# Designing a minibinder for a YubB ferredoxin-like protein

The target is the YubB ferredoxin-like domain-containing protein from a Gemmatimonadota bacterium.

Target sequence: MPNWVTNNVELFHEDQKVIDEVFDMLVDTNGTEPREDHSYEECVTFKKLLPVPEILDKVQSSIRSGPTIVWLDDDGKLRSRPVTDEEAAEIEKTGFPDGYEWRIHHWGCKWDACQSTATKGDRCISLRFDTPWSPPEPFIEALRERWPEVEVTGGYIGDGYEFCGQF

Starting binder sequence: QIEEEVEEFKTLSEAIKFLQKKAREELKKRGVKNYTLKIFTREVDGKKEVYFFYKGSDGSVLAVKLYKEDGINYAVIVGVLKR

Modelled complex:
Amino acid sequence: MPNWVTNNVELFHEDQKVIDEVFDMLVDTNGTEPREDHSYEECVTFKKLLPVPEILDKVQSSIRSGPTIVWLDDDGKLRSRPVTDEEAAEIEKTGFPDGYEWRIHHWGCKWDACQSTATKGDRCISLRFDTPWSPPEPFIEALRERWPEVEVTGGYIGDGYEFCGQF
Amino acid sequence: QIEEEVEEFKTLSEAIKFLQKKAREELKKRGVKNYTLKIFTREVDGKKEVYFFYKGSDGSVLAVKLYKEDGINYAVIVGVLKR
């Protein structure tokens, strides 16, 4: 069970169209309606702004046996096989041995956002979501690089209050 | 006016959800549309307290305090301050 980090992010821009675009990039509503307070649950995702290369979602790295492709078969049984030479070259092009290392580098944490709430308001977005072990500082930086005119503020808190910081 | 409201929560996540919702409602009631958030800690008598400062473009500040005691998380709205 990870040590959870709670992240709070406030986004602002004068142009609502920009806010709508940012919201669509950060939030997957799955066609659901917002609550009465204009919030959505379980909806924040890093995957649209920073998609994991598809090959890396399939691979599991191992020092002992090298990289393997892993999947669940039709019966739900875990299967694996060594990567092919073509797959190894594709993995090498990414610069990462697997999705875990890629996500740590690009997102700043091992998993996509968990237990999230997002609210879109008048020229603003409020996000709250949990990440395992560490705040997603690289993801926030990528967000700022993509929309440099959007004001991004907020920070993070470790579950036991052991640390906090600003984005 | 400053008005103190203390709420208890089993988890930090629950406390933060409540805090965020209440802060947004309070800022909206006061007509504050544009705001930023800063989060910092303060240590009082060896115990850590976490502060959420919502700062409006008009210079107003809504402050909310979080702390944990005996396994319970407490959220306290400190009030609106003008600076």

All structures and binding effects here are computed predictions, not measurements.

## Strand 2 and its surroundings

Mutant 1 changes K to R at binder position 38, in strand 2, where the lysine grazes target Q166. Is this replacement predicted to raise binding?

Result: It isn't; binding is flat. Arginine also only grazes Q166, suggesting that this side chain contributes little. The starting design remains the parent, the best design so far.

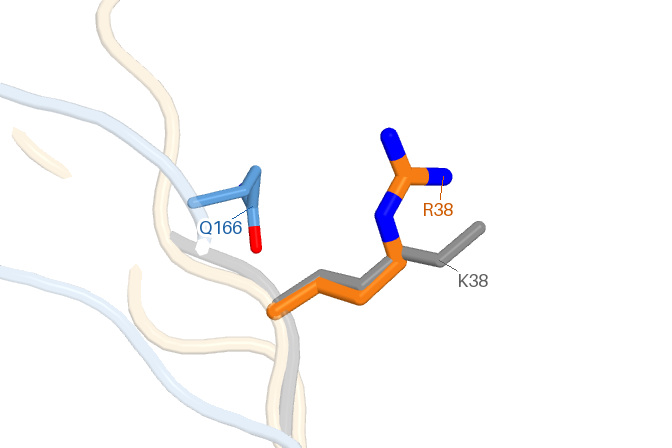
K to R at position 38 beside target Q166, with the old side chain gray, the new one orange and the target blue. Here and below, any dashes link polar atoms that lie close in one sampled model; the discussion ignores those that don't recur across predictions.

Mutant 2 combines I to E at position 39 with Y to E at position 67. Binder I39 rests against target G155 and I157 and hydrogen-bonds through its backbone to Q166, while binder Y67 brushes target Y161. Is the pair a predicted upgrade for binding?

Result: No, it's a large downgrade, and the binder can no longer be placed reliably on the target. Burying a charge against target I157 is a plausible cause, but the two replacements cannot be judged separately.

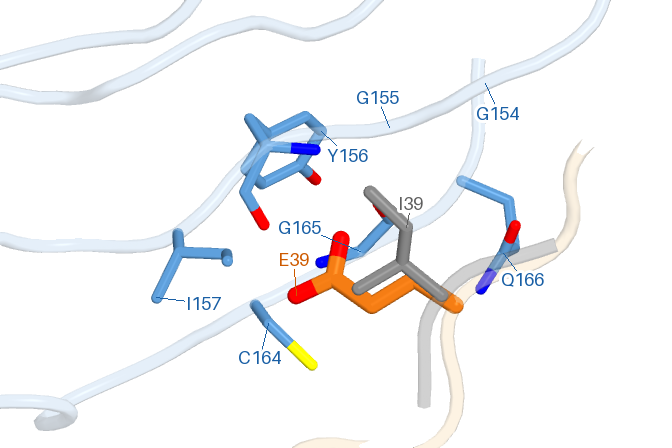
I to E at position 39, overlaid on the parent's pose, near target G155, I157 and Q166.

Mutant 3 changes K to H at position 38, again replacing the lysine that grazes target Q166. Does it show enhanced predicted affinity over the parent?

Result: No, comparable. Histidine makes only glancing contact with target T153 and Q166, which may explain why lysine, arginine and histidine serve about equally.

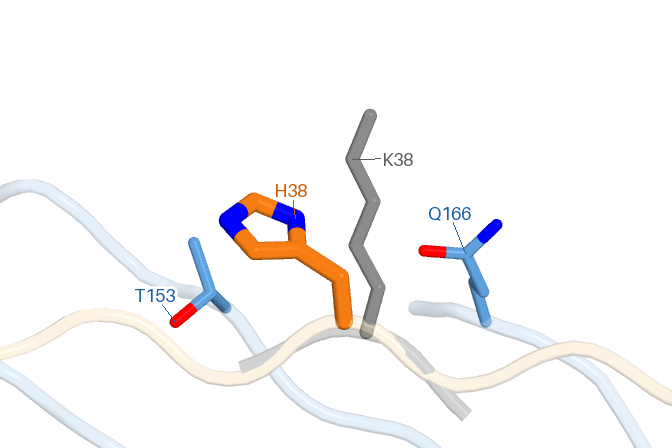
K to H at position 38, with target T153 and Q166.

Mutant 4 changes N to T at position 34, a loop residue lying against target F12. Which direction does modelled binding move?

Result: Nowhere; it stays flat. Threonine keeps the F12 contact. Binder Y35 gains a hydrogen bond to target S126, as it does in both position 38 mutants, without evident benefit.

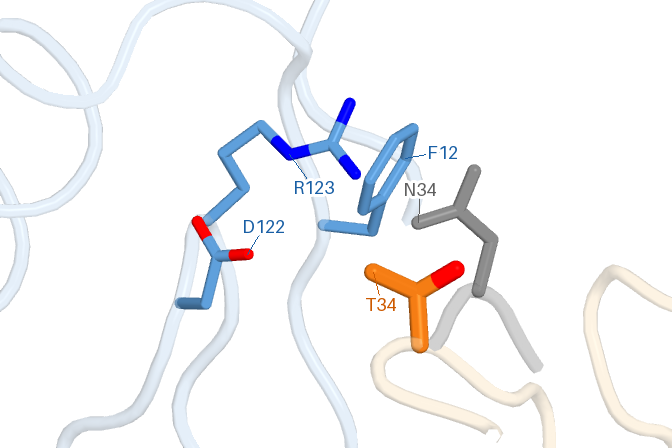
N to T at position 34, with target F12, D122 and R123.

Mutant 5 pairs T to V at position 36 with Y to F at position 54. The threonine sits against target E151 and T153, and the tyrosine just reaches target E10. Is the pair expected to raise binding?

Result: It isn't; it lowers it. Binder V36 keeps the same partners, and F54 brushes target N8 and E10. Each replacement removes a hydroxyl beside polar target residues, a possible cost, though neither is tested alone.

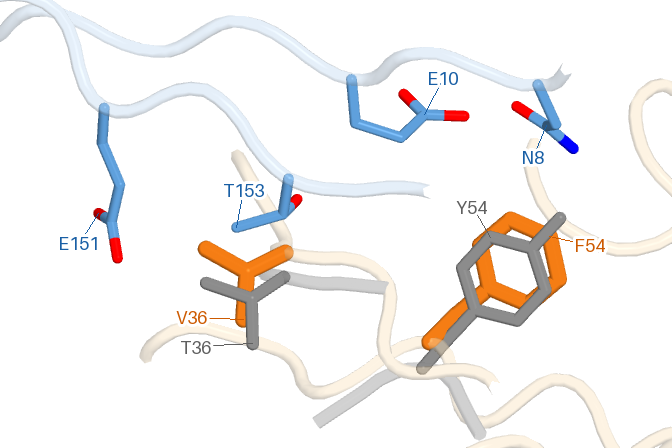
T to V at position 36 and Y to F at position 54, with target N8, E10, E151 and T153.

## The face of helix 1

Mutant 6 combines L to Y at position 12 with F to W at position 40. The leucine nestles against target I157, D159 and Y161, while the phenylalanine skims target C164 and Q166. Is this an upgrade in predicted binding?

Result: No, it's a large downgrade. Binder Y12 hydrogen-bonds to the backbone of target W4 and D159, but binder I16 loses contact with target R128, and binder Y35 its hydrogen bond to target E10. The tryptophan only skims Q166. Either larger ring may disturb how the binder sits.

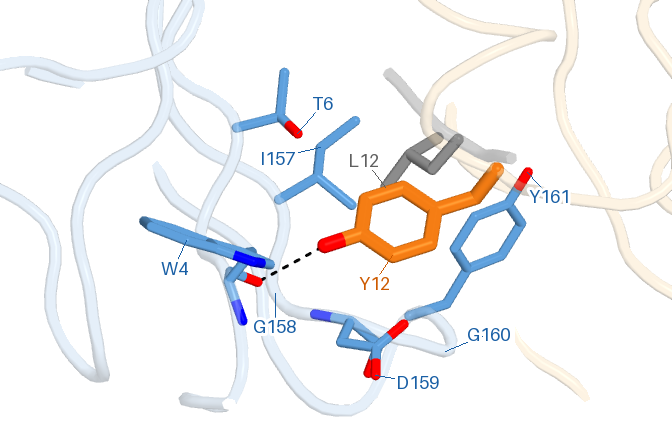
L to Y at position 12, with target W4, T6, I157, D159 and Y161.

Mutant 7 changes S to D at position 13, where the serine hydrogen-bonds to target R128. Is computed affinity enhanced?

Result: No, diminished. Aspartate forms a salt bridge with R128 but also lies close to target D130, and that repulsion may outweigh the attraction. The hydrogen bond from binder Y35 to target E10 is lost too.

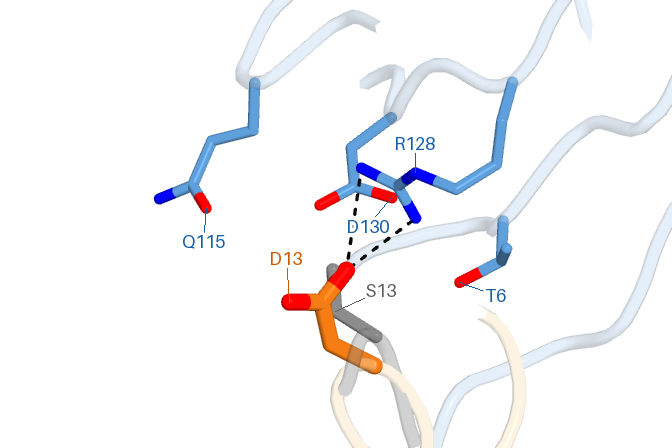
S to D at position 13, with target R128 and D130.

Mutant 8 changes Q to R at position 20, where the glutamine hydrogen-bonds to the backbone of target L127. Which way does predicted binding move?

Result: Nowhere; it stays flat. Arginine hydrogen-bonds to target S126 and leans on R128, while binder Y35 loses its bond to target E10. The trade appears roughly even, and the starting design is still the parent.

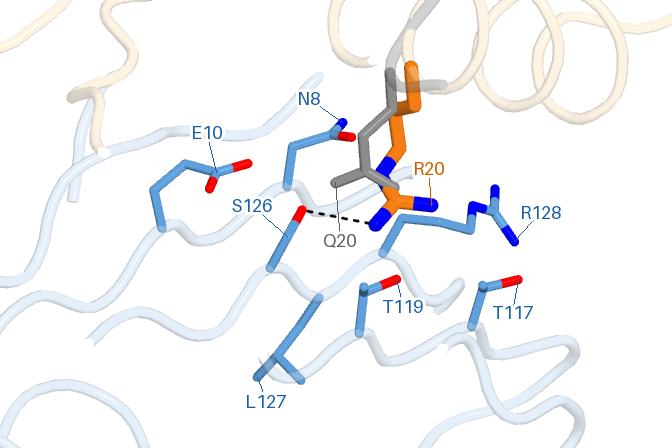
Q to R at position 20, with target S126, L127 and R128.

## The loop before strand 2

Mutant 9 changes K to V at position 33, where the lysine lightly contacts target D122 and R123. Is the replacement predicted to raise binding?

Result: It is. Valine settles against D122, and binder Y54 against target E10. A compact, neutral side chain may fit better than a flexible, positive one beside R123. This mutant becomes the parent.

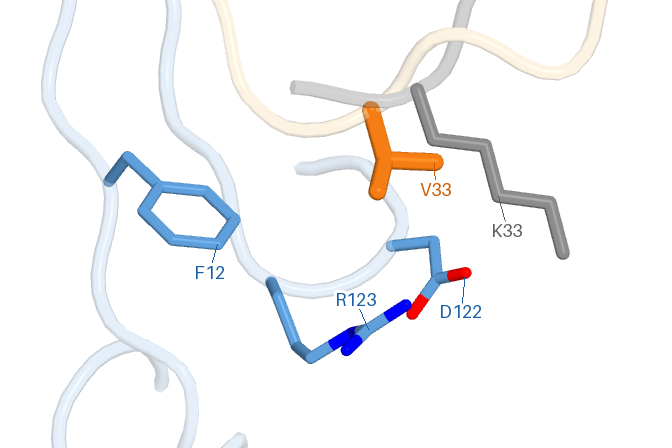
K to V at position 33, with target F12, D122 and R123.

Mutant 10 changes N to R at position 34, where the asparagine rests on target F12. Is it a predicted upgrade over the new parent?

Result: Yes, it's an upgrade, although the contacts just gained by binder V33 and Y54 loosen. Arginine keeps F12 and adds a salt bridge to target E151. Since threonine keeps F12 without helping, reach and charge probably explain the gain. The parent now carries V33 and R34.

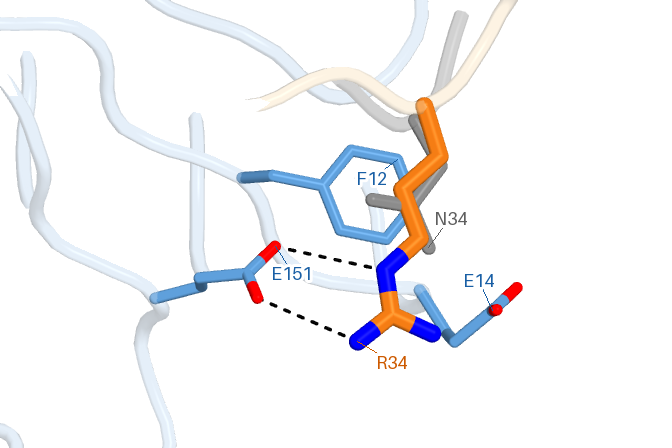
N to R at position 34, with target F12, E14 and E151.

## Across the helix and sheet

Mutant 11 pairs K to D at position 17 with K to R at position 21. Binder K17 forms a salt bridge with target E41 but presses against the positive target R128, while binder K21 grazes target D37. Does the mutant show enhanced modelled affinity?

Result: Yes, enhanced. The aspartate forms a salt bridge with R128, while the new arginine still only grazes D37. Turning repulsion into attraction is a plausible reason, though this pair does not separate the contributions. Both replacements join the parent.

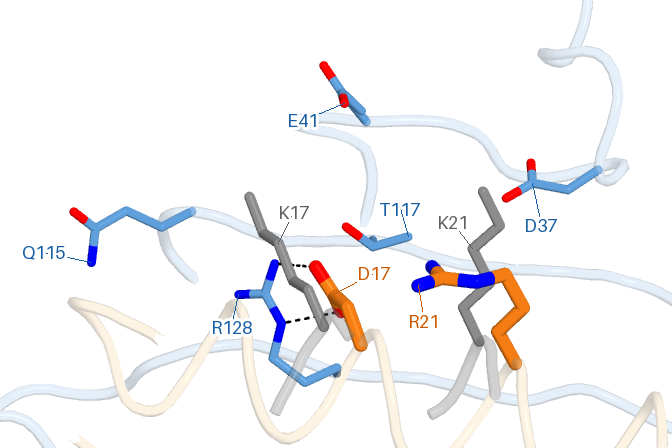
K to D at position 17 and K to R at position 21, with target D37, E41 and R128.

Mutant 12 combines T to A at position 41 with D to N at position 58. The threonine lies against target C164, and the aspartate has no consistent target partner. Which direction does predicted binding move?

Result: Downward. Alanine scarcely reaches C164, and the asparagine likewise finds no partner. Lost packing at position 41 could be responsible, but this mutant alone cannot establish that.

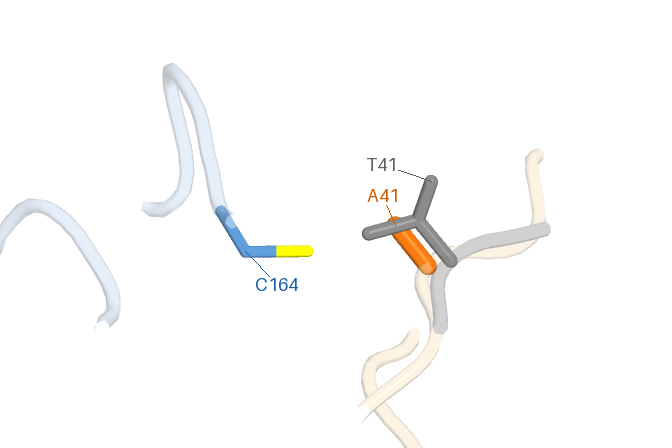
T to A at position 41, with target C164.

Mutant 13 pairs F to I at position 52 with N to D at position 73. In this parent the phenylalanine brushes target N8, and the asparagine hydrogen-bonds to target Y161. Does the pair raise computed binding?

Result: It doesn't; it lowers it. Isoleucine grazes target I157, and aspartate keeps the Y161 bond. Binder S13 loses its hydrogen bond to target R128, but others form elsewhere, so the contacts offer no clear explanation.

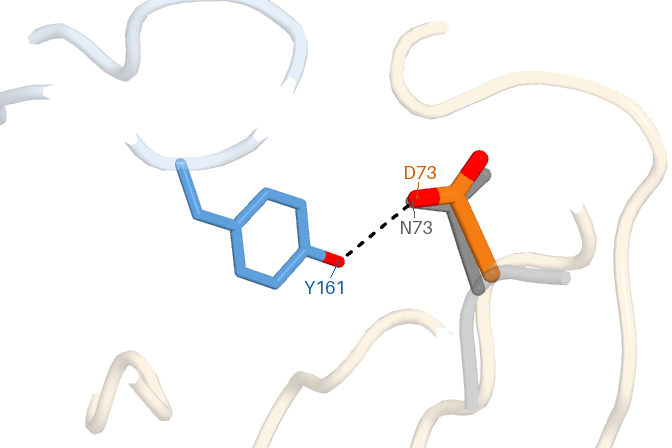
N to D at position 73, with target Y161.

Mutant 14 changes I to T at position 16, where the isoleucine fits against target T6, N8 and R128. Is it an upgrade in expected binding?

Result: No, it's a sideways move. Threonine stays against T6 and R128 and hydrogen-bonds to them, while its backbone bonds to N8. Polar contacts seem to compensate for the smaller hydrophobic surface. The parent keeps I16.

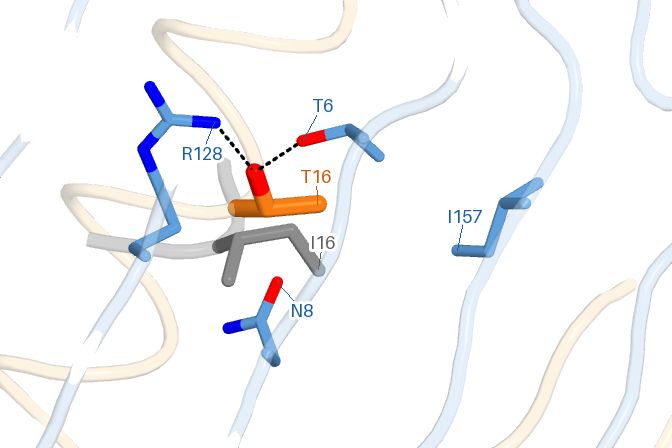
I to T at position 16, with target T6, N8 and R128.

Mutant 15 changes only T to A at position 41, the threonine against target C164. Is predicted affinity enhanced over the parent?

Result: No, diminished. Alanine again hardly reaches C164, and, as in mutant 12, the backbone of binder L37 loses a hydrogen bond to target Q166. This replacement is enough to do harm, perhaps because threonine helps seat the strand.

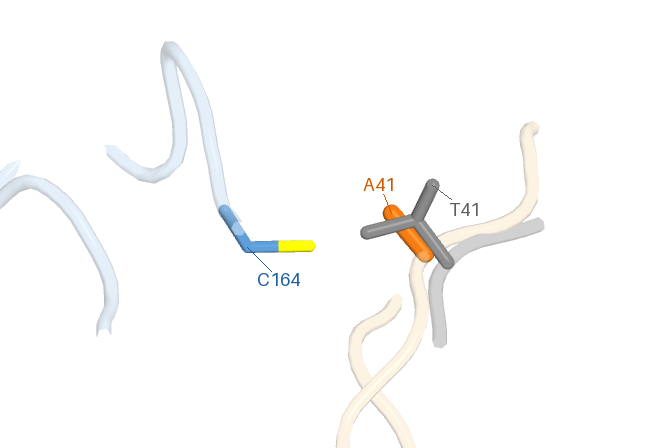
T to A at position 41, beside target C164.

Mutant 16 changes D to S at position 17, where the aspartate forms a salt bridge with target R128. Which way does modelled binding move?

Result: Downward. Serine hydrogen-bonds to R128 but offers no opposite charge. Together with mutant 11, this suggests that a negative charge suits position 17.

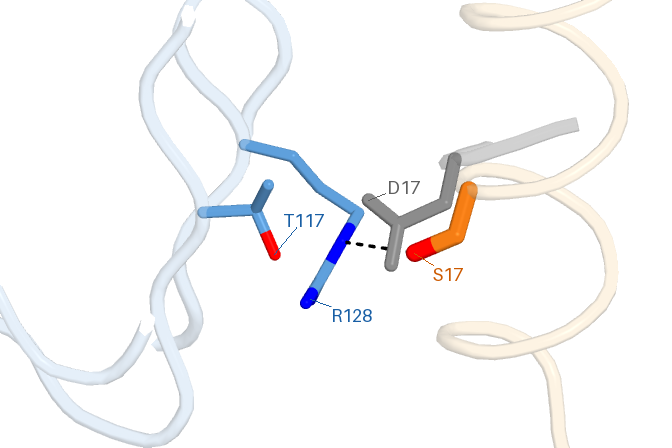
D to S at position 17, with target T117 and R128.

Mutant 17 changes R to H at position 24, where the arginine lies along target T119 and hydrogen-bonds to S126. Is this predicted to raise binding?

Result: It isn't; it lowers it. Histidine hydrogen-bonds to target E10 and S126 but gives up T119, and binder Q20 loses its bonds to target N8 and L127. The shorter side chain may seat the helix less well.

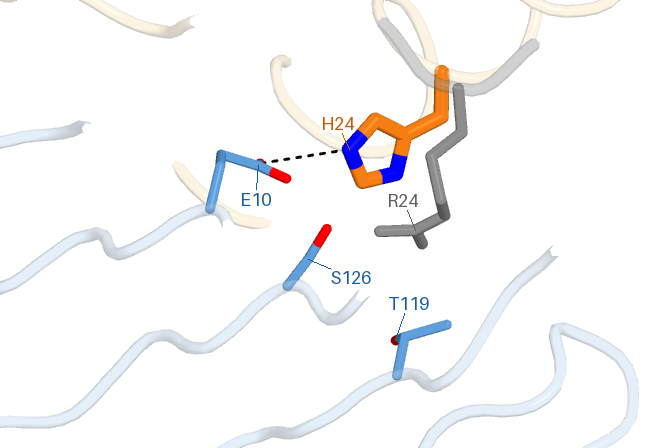
R to H at position 24, with target E10, T119 and S126.

## The whole interface

The best design is mutant 11, with a confidently modelled interface and far better predicted binding than the start. It carries K to D at position 17, K to R at position 21, K to V at position 33 and N to R at position 34.

Final binder sequence: QIEEEVEEFKTLSEAIDFLQRKAREELKKRGVVRYTLKIFTREVDGKKEVYFFYKGSDGSVLAVKLYKEDGINYAVIVGVLKR

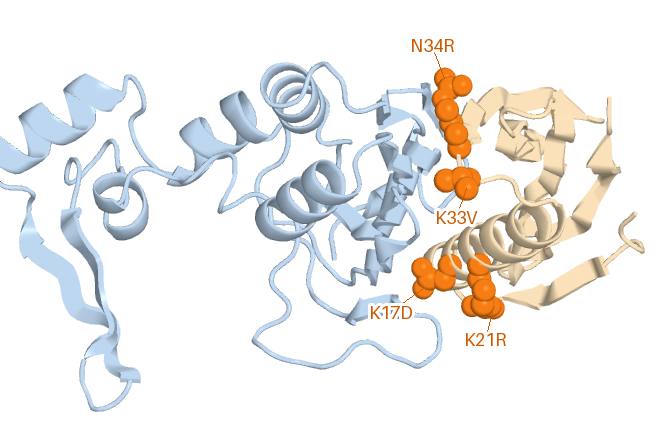
The final complex, with the target pale blue, the binder pale orange and side chains that differ from the start as orange spheres.

Along binder helix 1, the predictions favor an acid at position 17 facing target R128, neutral serine at 13 near target D130, and a long arginine at 24. Position 16 accepts isoleucine or threonine, and position 20 glutamine or arginine. In the binder's loop, they favor compact valine at 33 and arginine at 34, reaching target F12 and E151.

On strand 2, binder L37 pairs backbone to backbone with target G154, and threonine is preferred to alanine at 41, against target C164. Position 38 is tolerant. Binder L12, V50 and L66 supply hydrophobic cover around target I157 and Y161, though none is tested alone.

The predictions argue against an acid at binder position 13 and against the shorter replacements at 17, 24 and 41. On the evidence of paired replacements only, they also disfavor acids at 39 and 67, larger rings at 12 and 40, removing the hydroxyls at 36 and 54, and isoleucine at 52 with aspartate at 73. Overall, they favor new contacts that suit the surrounding charges and leave the helix and strand well seated.